Engineer: The binder covers a patch of a phage head-tail adapter protein where the N-terminal helix meets several strands and loops, a mix of hydrophobic and charged side chains.

Target: MIQDFFCNTIKLLKREELVSYQDGIPKKTYKETTKEVPCRVGKLNLKDFKDLQFLSKIADVDILTRKLFTSAECPLEVKDQLIWEGKTYKVIYVYEAQAKAGVHHKRSFIQLVE

Starting minibinder: GAERVLRMAARGLAPPAVLRDRVRDMAFEVFEALAESTDPRLQARYLSQIERLRVAYQRLRGEVARLNQ

Folding the sequences together gives this model.
């Protein structure tokens, strides 16, 4: 559906909690993984800049901020990091677009990390 | 919409790759509208538009692939 139009790829960086047992005692550890995710990356228009400032209260939305479309199943969350075109971005907003059958896709804003 | 872009391709008025990319851009404009809508009837119209754009997109991709052989 939406994935039929994807023309870009990102590397989504995820931190996963792992639980193992040592002498019957549960231990929590964390593993950082990368996932290659098909997507569409676009530039922000004027409305996008205004919406992002209003919704996130980020006063300094720079021109290098990008709009990101992914499938509904993409485990993308606010504060996640990702790599696109060799540069690291931070997810600053995720909106789950709703349709009759539930979440249709995710539209996110990503900001270049300095 | 999609029908006009397909007619342009059939008449050789623009390269198929350019028209393919235009259809993709049109589709993401509709995905934006879908994301901002809460009216189910309007959403159904957007999903119908997306399906027509998807068919056109796949045809243009096929034409680009054929020309690159």
């Amino acid at each position: 559906m939406i994935q039929d139009f994807f023309c870009n790829t990102i590397k989504l960086l995820k931190r996963e909690e792992l639980v193992s047992y040592q002498d019957g005692i549960p231990k929590k550890t964390y593993k950082e993984t990368t996932k290659e995710v098909p997507c569409r990356v676009g530039k922000l228009n004027l409305k996008d800049f205004k919406d992002l400032q209003f919704l996130s209260k980020i006063a300094d939305v720079d021109i290098l901020t990008r709009k990101l479309f992914t499938s509904a199943e993409c485990p993308l969350e606010v504060k996640d990091q990702l790599i696109w075109e060799g540069k690291t971005y931070k997810v600053i907003y995720v909106y789950e677009a709703q349709a009759k059958a539930g979440v249709h896709h995710k539209r996110s804003f990503i900001q270049l990390v300095e | 919409g999609a029908e006009r872009v397909l007619r342009m391709a059939a008449r050789g008025l623009a390269p198929p790759a350019v028209l393919r990319d235009r259809v993709r851009d049109m589709a993401f404009e509709v995905f934006e509208a879908l994301a901002e809508s809460t009216d189910p009837r309007l959403q159904a119209r957007y999903l119908s538009q997306i399906e027509r754009l998807r068919v056109a997109y796949q045809r243009l991709r096929g034409e680009v692939a054929r020309l690159n052989q």

Analyst: The binder's second and third helices lie across that patch. All structures and effects here come from computational assessment of the interface, not from experiment.

Engineer: What does the first round, R24->Q + E32->F, do to the binder?

Analyst: The pair is predicted to be harmful. On helix 2, Q24 replaces a like-charge encounter with target R40 with a hydrogen bond. F32 rests against target Y95 but gives up salt bridges to target K67 and R107. That loss may outweigh the gain, though the binder also shifts and neither edit is isolated.

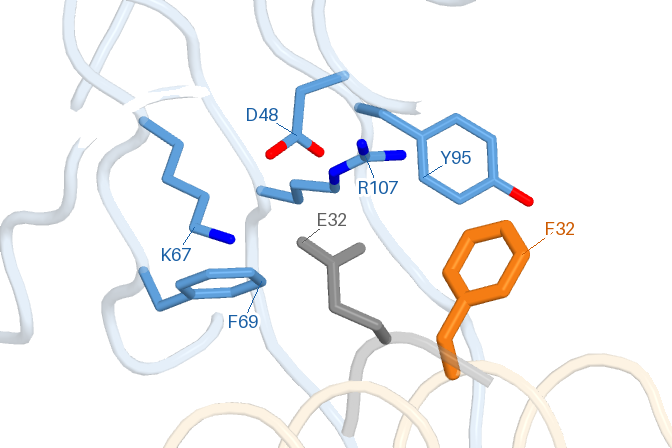
E32->F is shown with the old side chain gray, the new one orange, and target D48, K67, F69, Y95 and R107 blue. Only one of the repeated predictions is pictured each time, with dashes for its possible hydrogen bonds; only those that persist from model to model count as bonds in the text.

Engineer: What about I50->L + L67->E?

Analyst: This is predicted to be helpful and becomes the best design so far. On helix 3, I50 only grazes target F5, while L50 also grazes target M1, which binder F31 and R54 now contact. Position 67 makes no lasting contact either way. Better packing around M1 may explain the gain, and both edits carry forward.

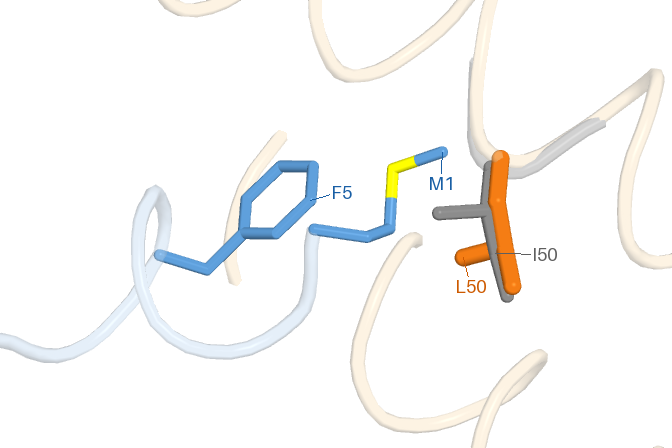
I50->L is shown with target M1 and F5.

Engineer: And E32->K + L34->I?

Analyst: Together they are predicted to be very damaging. E32 bridges to target K67 and R107, and L34 lies against target H104, but the variant cannot be placed reliably. Repulsion of the lysine is plausible, though I34 may contribute.

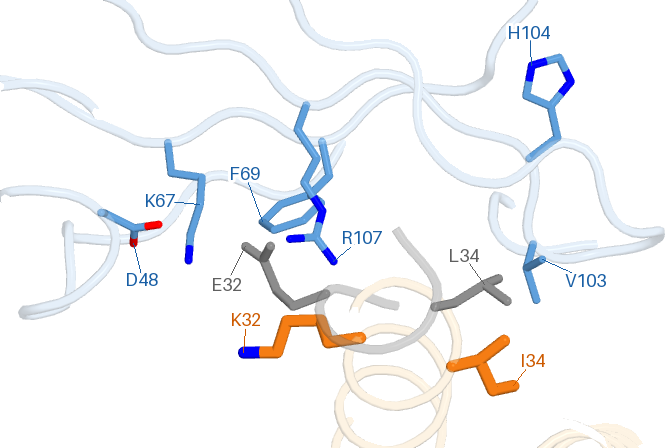
E32->K + L34->I is shown with target K67, F69, H104 and R107.

Engineer: How does R61->P fare?

Analyst: It is predicted to be harmful. R61 merely brushes target D4, and proline loses even that. So small a contact explains little; proline, lacking a backbone amide hydrogen, may disturb helix 3.

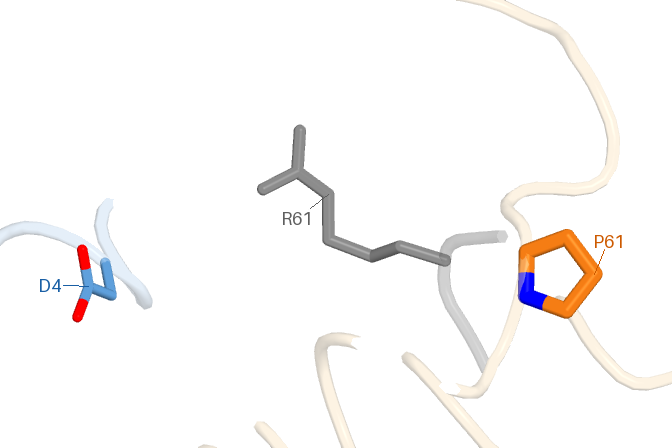
R61->P is shown with target D4.

Engineer: The next round is Q43->I.

Analyst: That edit is predicted to be advantageous and is kept. On helix 3, glutamine's hydrogen bond to the backbone of target Q98 gives way to packing against target K100, whose long carbon chain may suit isoleucine. Binder L34 leaves target H104 for K100, adding a backbone hydrogen bond, while binder F31 trades target H104 and H105 for V103.

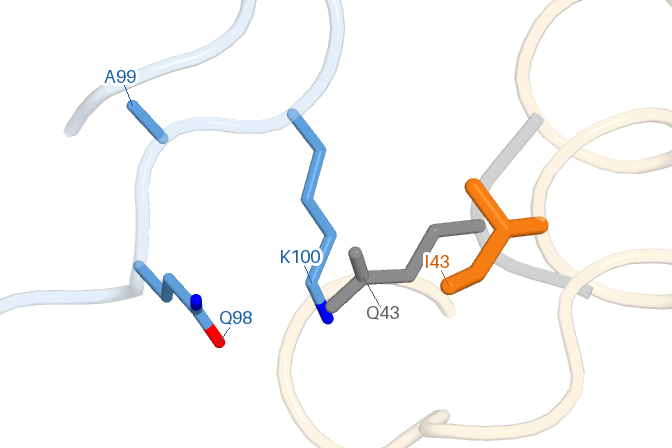
Q43->I is shown with target Q98, A99 and K100.

Engineer: What happens with F28->N?

Analyst: It is predicted to be severely harmful. From helix 2, F28 nestles among target I2, F5, F6, R40 and F69, and with asparagine no dependable arrangement emerges. A small polar group presumably cannot fill this largely hydrophobic site.

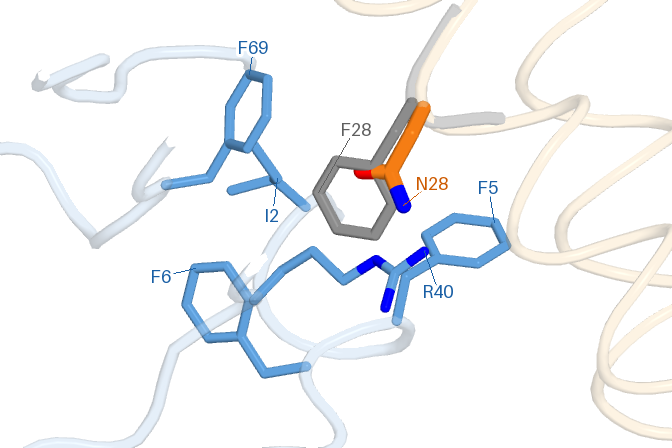
F28->N is overlaid on the earlier design's pose, with target I2, F5, F6, R40 and F69.

Engineer: And E36->H + R54->A?

Analyst: The combination is predicted to be highly damaging. H36 loses the salt bridge to target K47 and only skims the surface. A54 keeps arginine's contact with target F5 but no longer reaches D4. Binder L34 also leaves target K100. Any of these losses could matter.

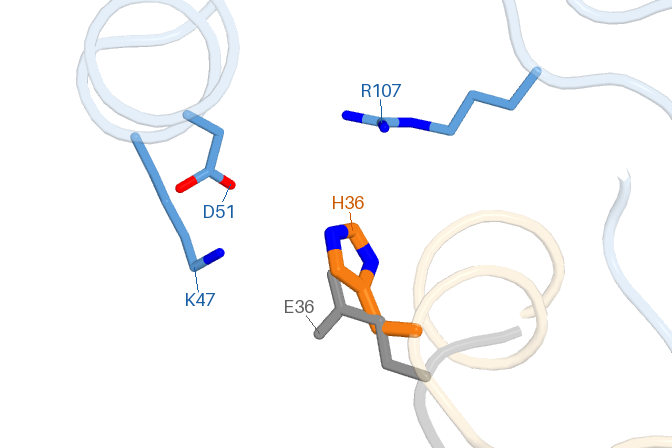
E36->H is shown with target K47, D51 and R107.

Engineer: What does E32->R do?

Analyst: It is predicted to be harmful. Arginine forms a salt bridge with target D51, but forfeits those with K67 and R107 and sits near the positive charges of target K47 and R107. Binder E36 loses its bridge to K47 too. A new bridge from binder E29 to K67 apparently does not compensate.

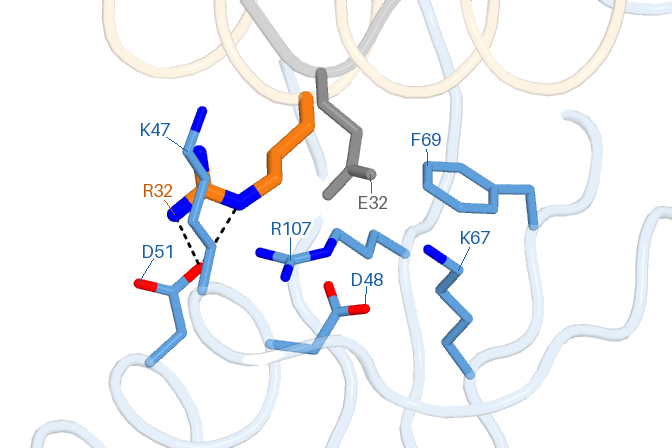
E32->R is shown with target K47, D51, K67 and R107.

Engineer: How about L47->G?

Analyst: This edit is predicted to be helpful and joins the best design so far. On helix 3, leucine lightly touches target K100, A101 and V103, and glycine only A101. Binder L34 gains packing with A101, and binder R54 with target M1, while binder R24 loses target F5. Glycine usually destabilizes helices, but removing bulk may let the target loop settle against L34.

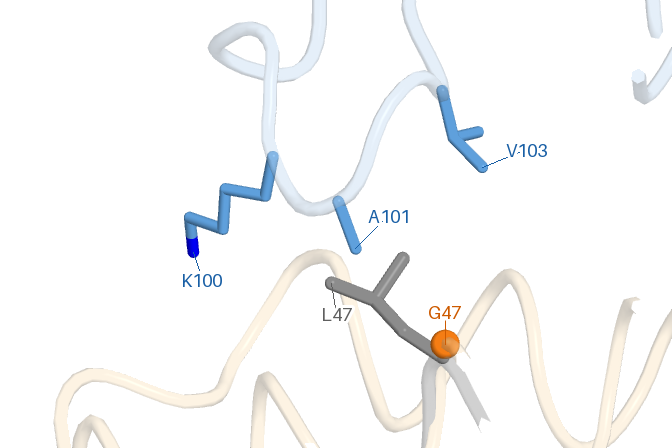
L47->G is shown with target K100, A101 and V103.

Engineer: The next round is F31->L.

Analyst: It is predicted to be very damaging. From helix 2, F31 spans target M1, I2, F5 and V103, whereas leucine meets I2, F69 and H105. Binder L34 also loses target K100. The ring seems better shaped to join the target's N-terminus to that loop.

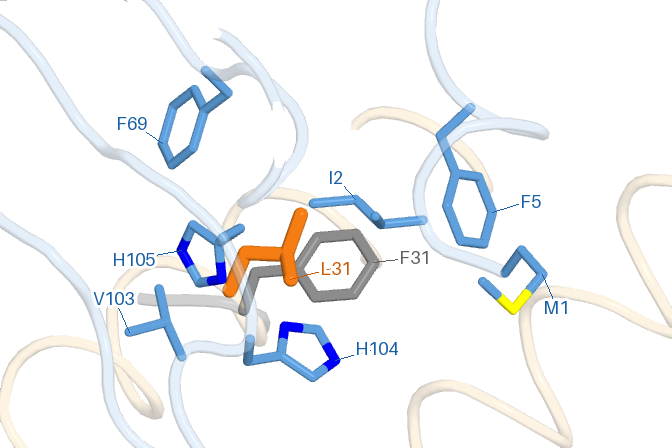
F31->L is shown with target M1, I2, F5, F69, V103 and H105.

Engineer: What about L53->H + Y57->T?

Analyst: The pair is predicted to be severely harmful. Both original helix 3 residues lean on target F5, and Y57 also on target D4. The variant's placement is too uncertain to read contacts from. More polar side chains probably cover F5 poorly, but the two effects cannot be separated.

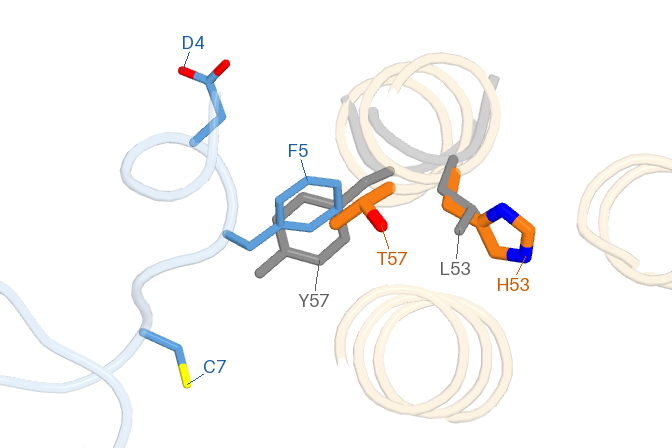
L53->H + Y57->T is overlaid on the earlier design's pose, with target D4, F5 and C7.

Engineer: And E32->D?

Analyst: Aspartate is predicted to be highly damaging. It retains the salt bridges to target K67 and R107 but loses packing against K67, while binder F31 leaves target V103 and binder L34 leaves target K100. Charge alone is not enough; perhaps the shorter side chain pulls helix 2 out of position.

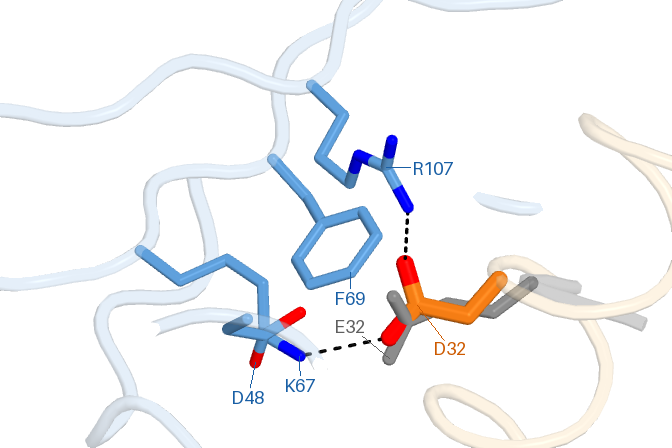
E32->D is shown with target D48, K67, F69 and R107.

Engineer: How does L53->N fare?

Analyst: It is predicted to be very harmful. Asparagine still touches target F5, but a polar amide is probably a poorer partner for that ring than leucine. Binder F31 also loses target V103, and binder L34 its hydrogen bond to target K100.

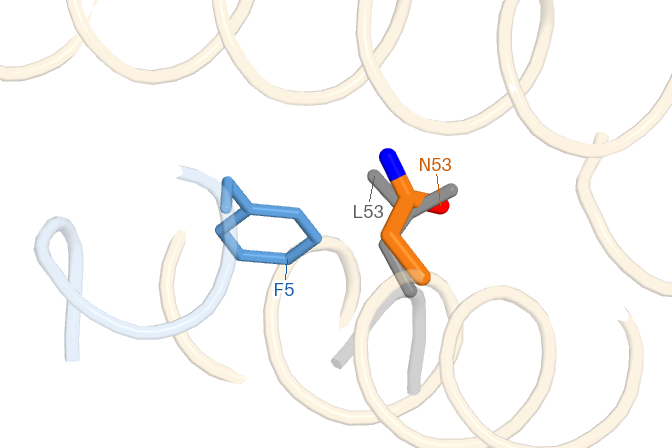
L53->N is shown with target F5.

Engineer: What happens with F28->L?

Analyst: This is predicted to be severely damaging. Leucine keeps target I2, R40 and F69 but misses F5 and F6, and binder E32 loses its bridge to target K67. Taken with the asparagine round, this suggests the site needs the ring's size and shape as well as hydrophobicity.

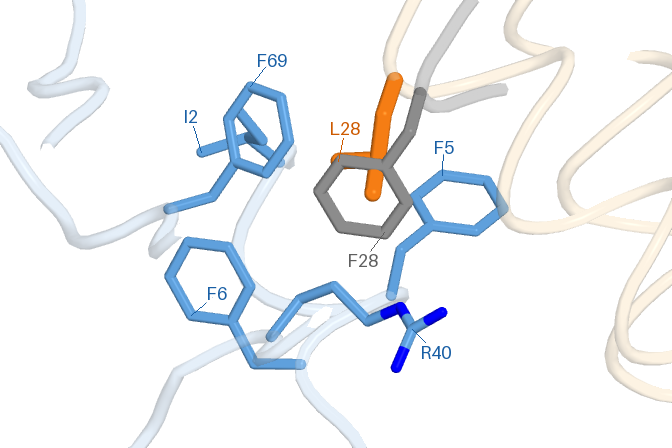
F28->L is shown with target I2, F5, F6, R40 and F69.

Engineer: And A27->T?

Analyst: The edit is predicted to be highly harmful. Both residues contact target F5 from helix 2, but with threonine, binder L53 loses F5 and binder R54 loses target D4. The branched side chain may crowd helix 3 away.

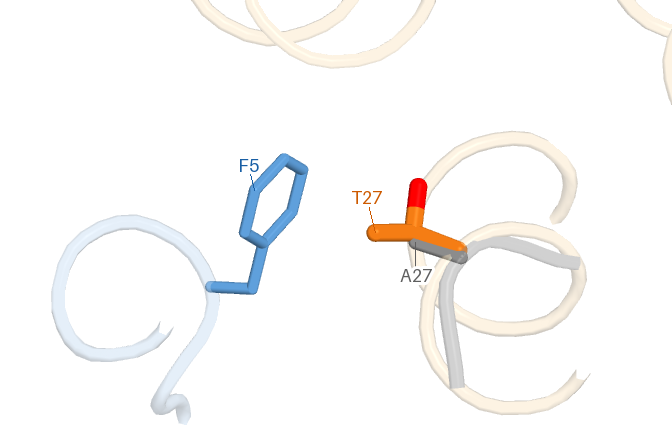
A27->T is shown with target F5.

Engineer: What does F31->Y + L50->M do?

Analyst: The pair is predicted to be very damaging. Y31 keeps target I2, touches A99 and hydrogen-bonds to H105, but leaves M1, F5 and V103. M50 gives up leucine's packing on target M1, and binder L34 loses its hold on the target loop. The hydroxyl may redirect the ring, though either edit could be responsible.

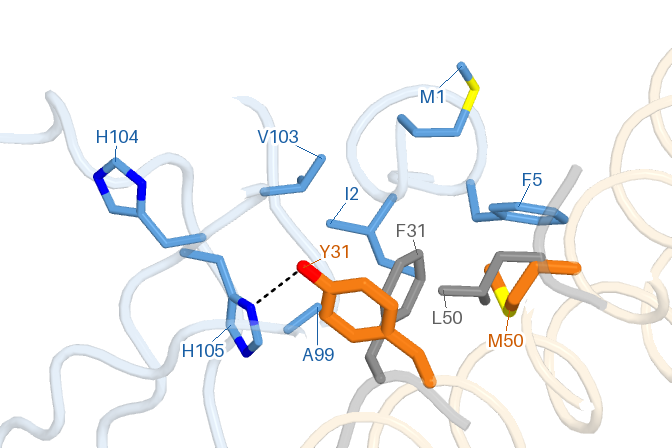
F31->Y + L50->M is shown with target M1, I2, F5, A99, V103 and H105.

Engineer: Which design is best overall?

Analyst: The one carrying Q43->I + L47->G + I50->L + L67->E, which is predicted to be far better than the start, with a confidently modelled interface.

Final design: GAERVLRMAARGLAPPAVLRDRVRDMAFEVFEALAESTDPRLIARYGSQLERLRVAYQRLRGEVARENQ

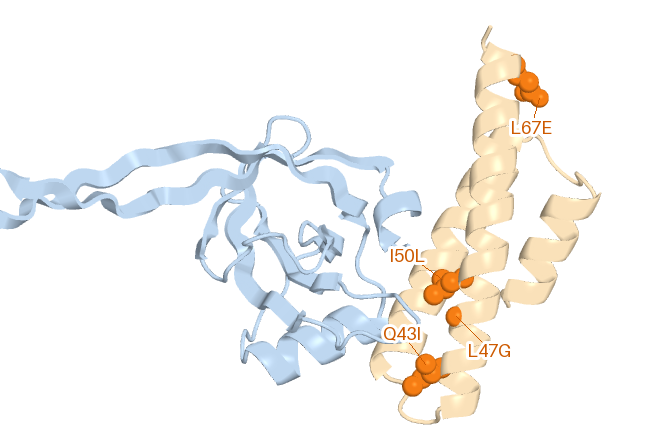
The final complex shows the target pale blue, the binder pale orange, and side chains that differ from the start as orange spheres.

Engineer: So what does this target want from a binder?

Analyst: The predictions favor hydrophobic cover over the target's N-terminus, especially F5: phenylalanine at binder positions 28 and 31, small alanine at 27 and leucine at 53. Binder L50, R54 and Y57 add to that cover, though their evidence comes from paired edits. Beside it, the predictions favor glutamate at 32 facing target K67 and R107, and possibly at 36 facing target K47. Against the target loop from K100 to V103, they favor binder L34, with isoleucine at 43 and glycine at 47.

They argue against smaller or more polar replacements in the hydrophobic core, added bulk at 27, a shortened or positive side chain at 32, and proline within helix 3. New hydrogen bonds or salt bridges deserve caution when they displace existing contacts.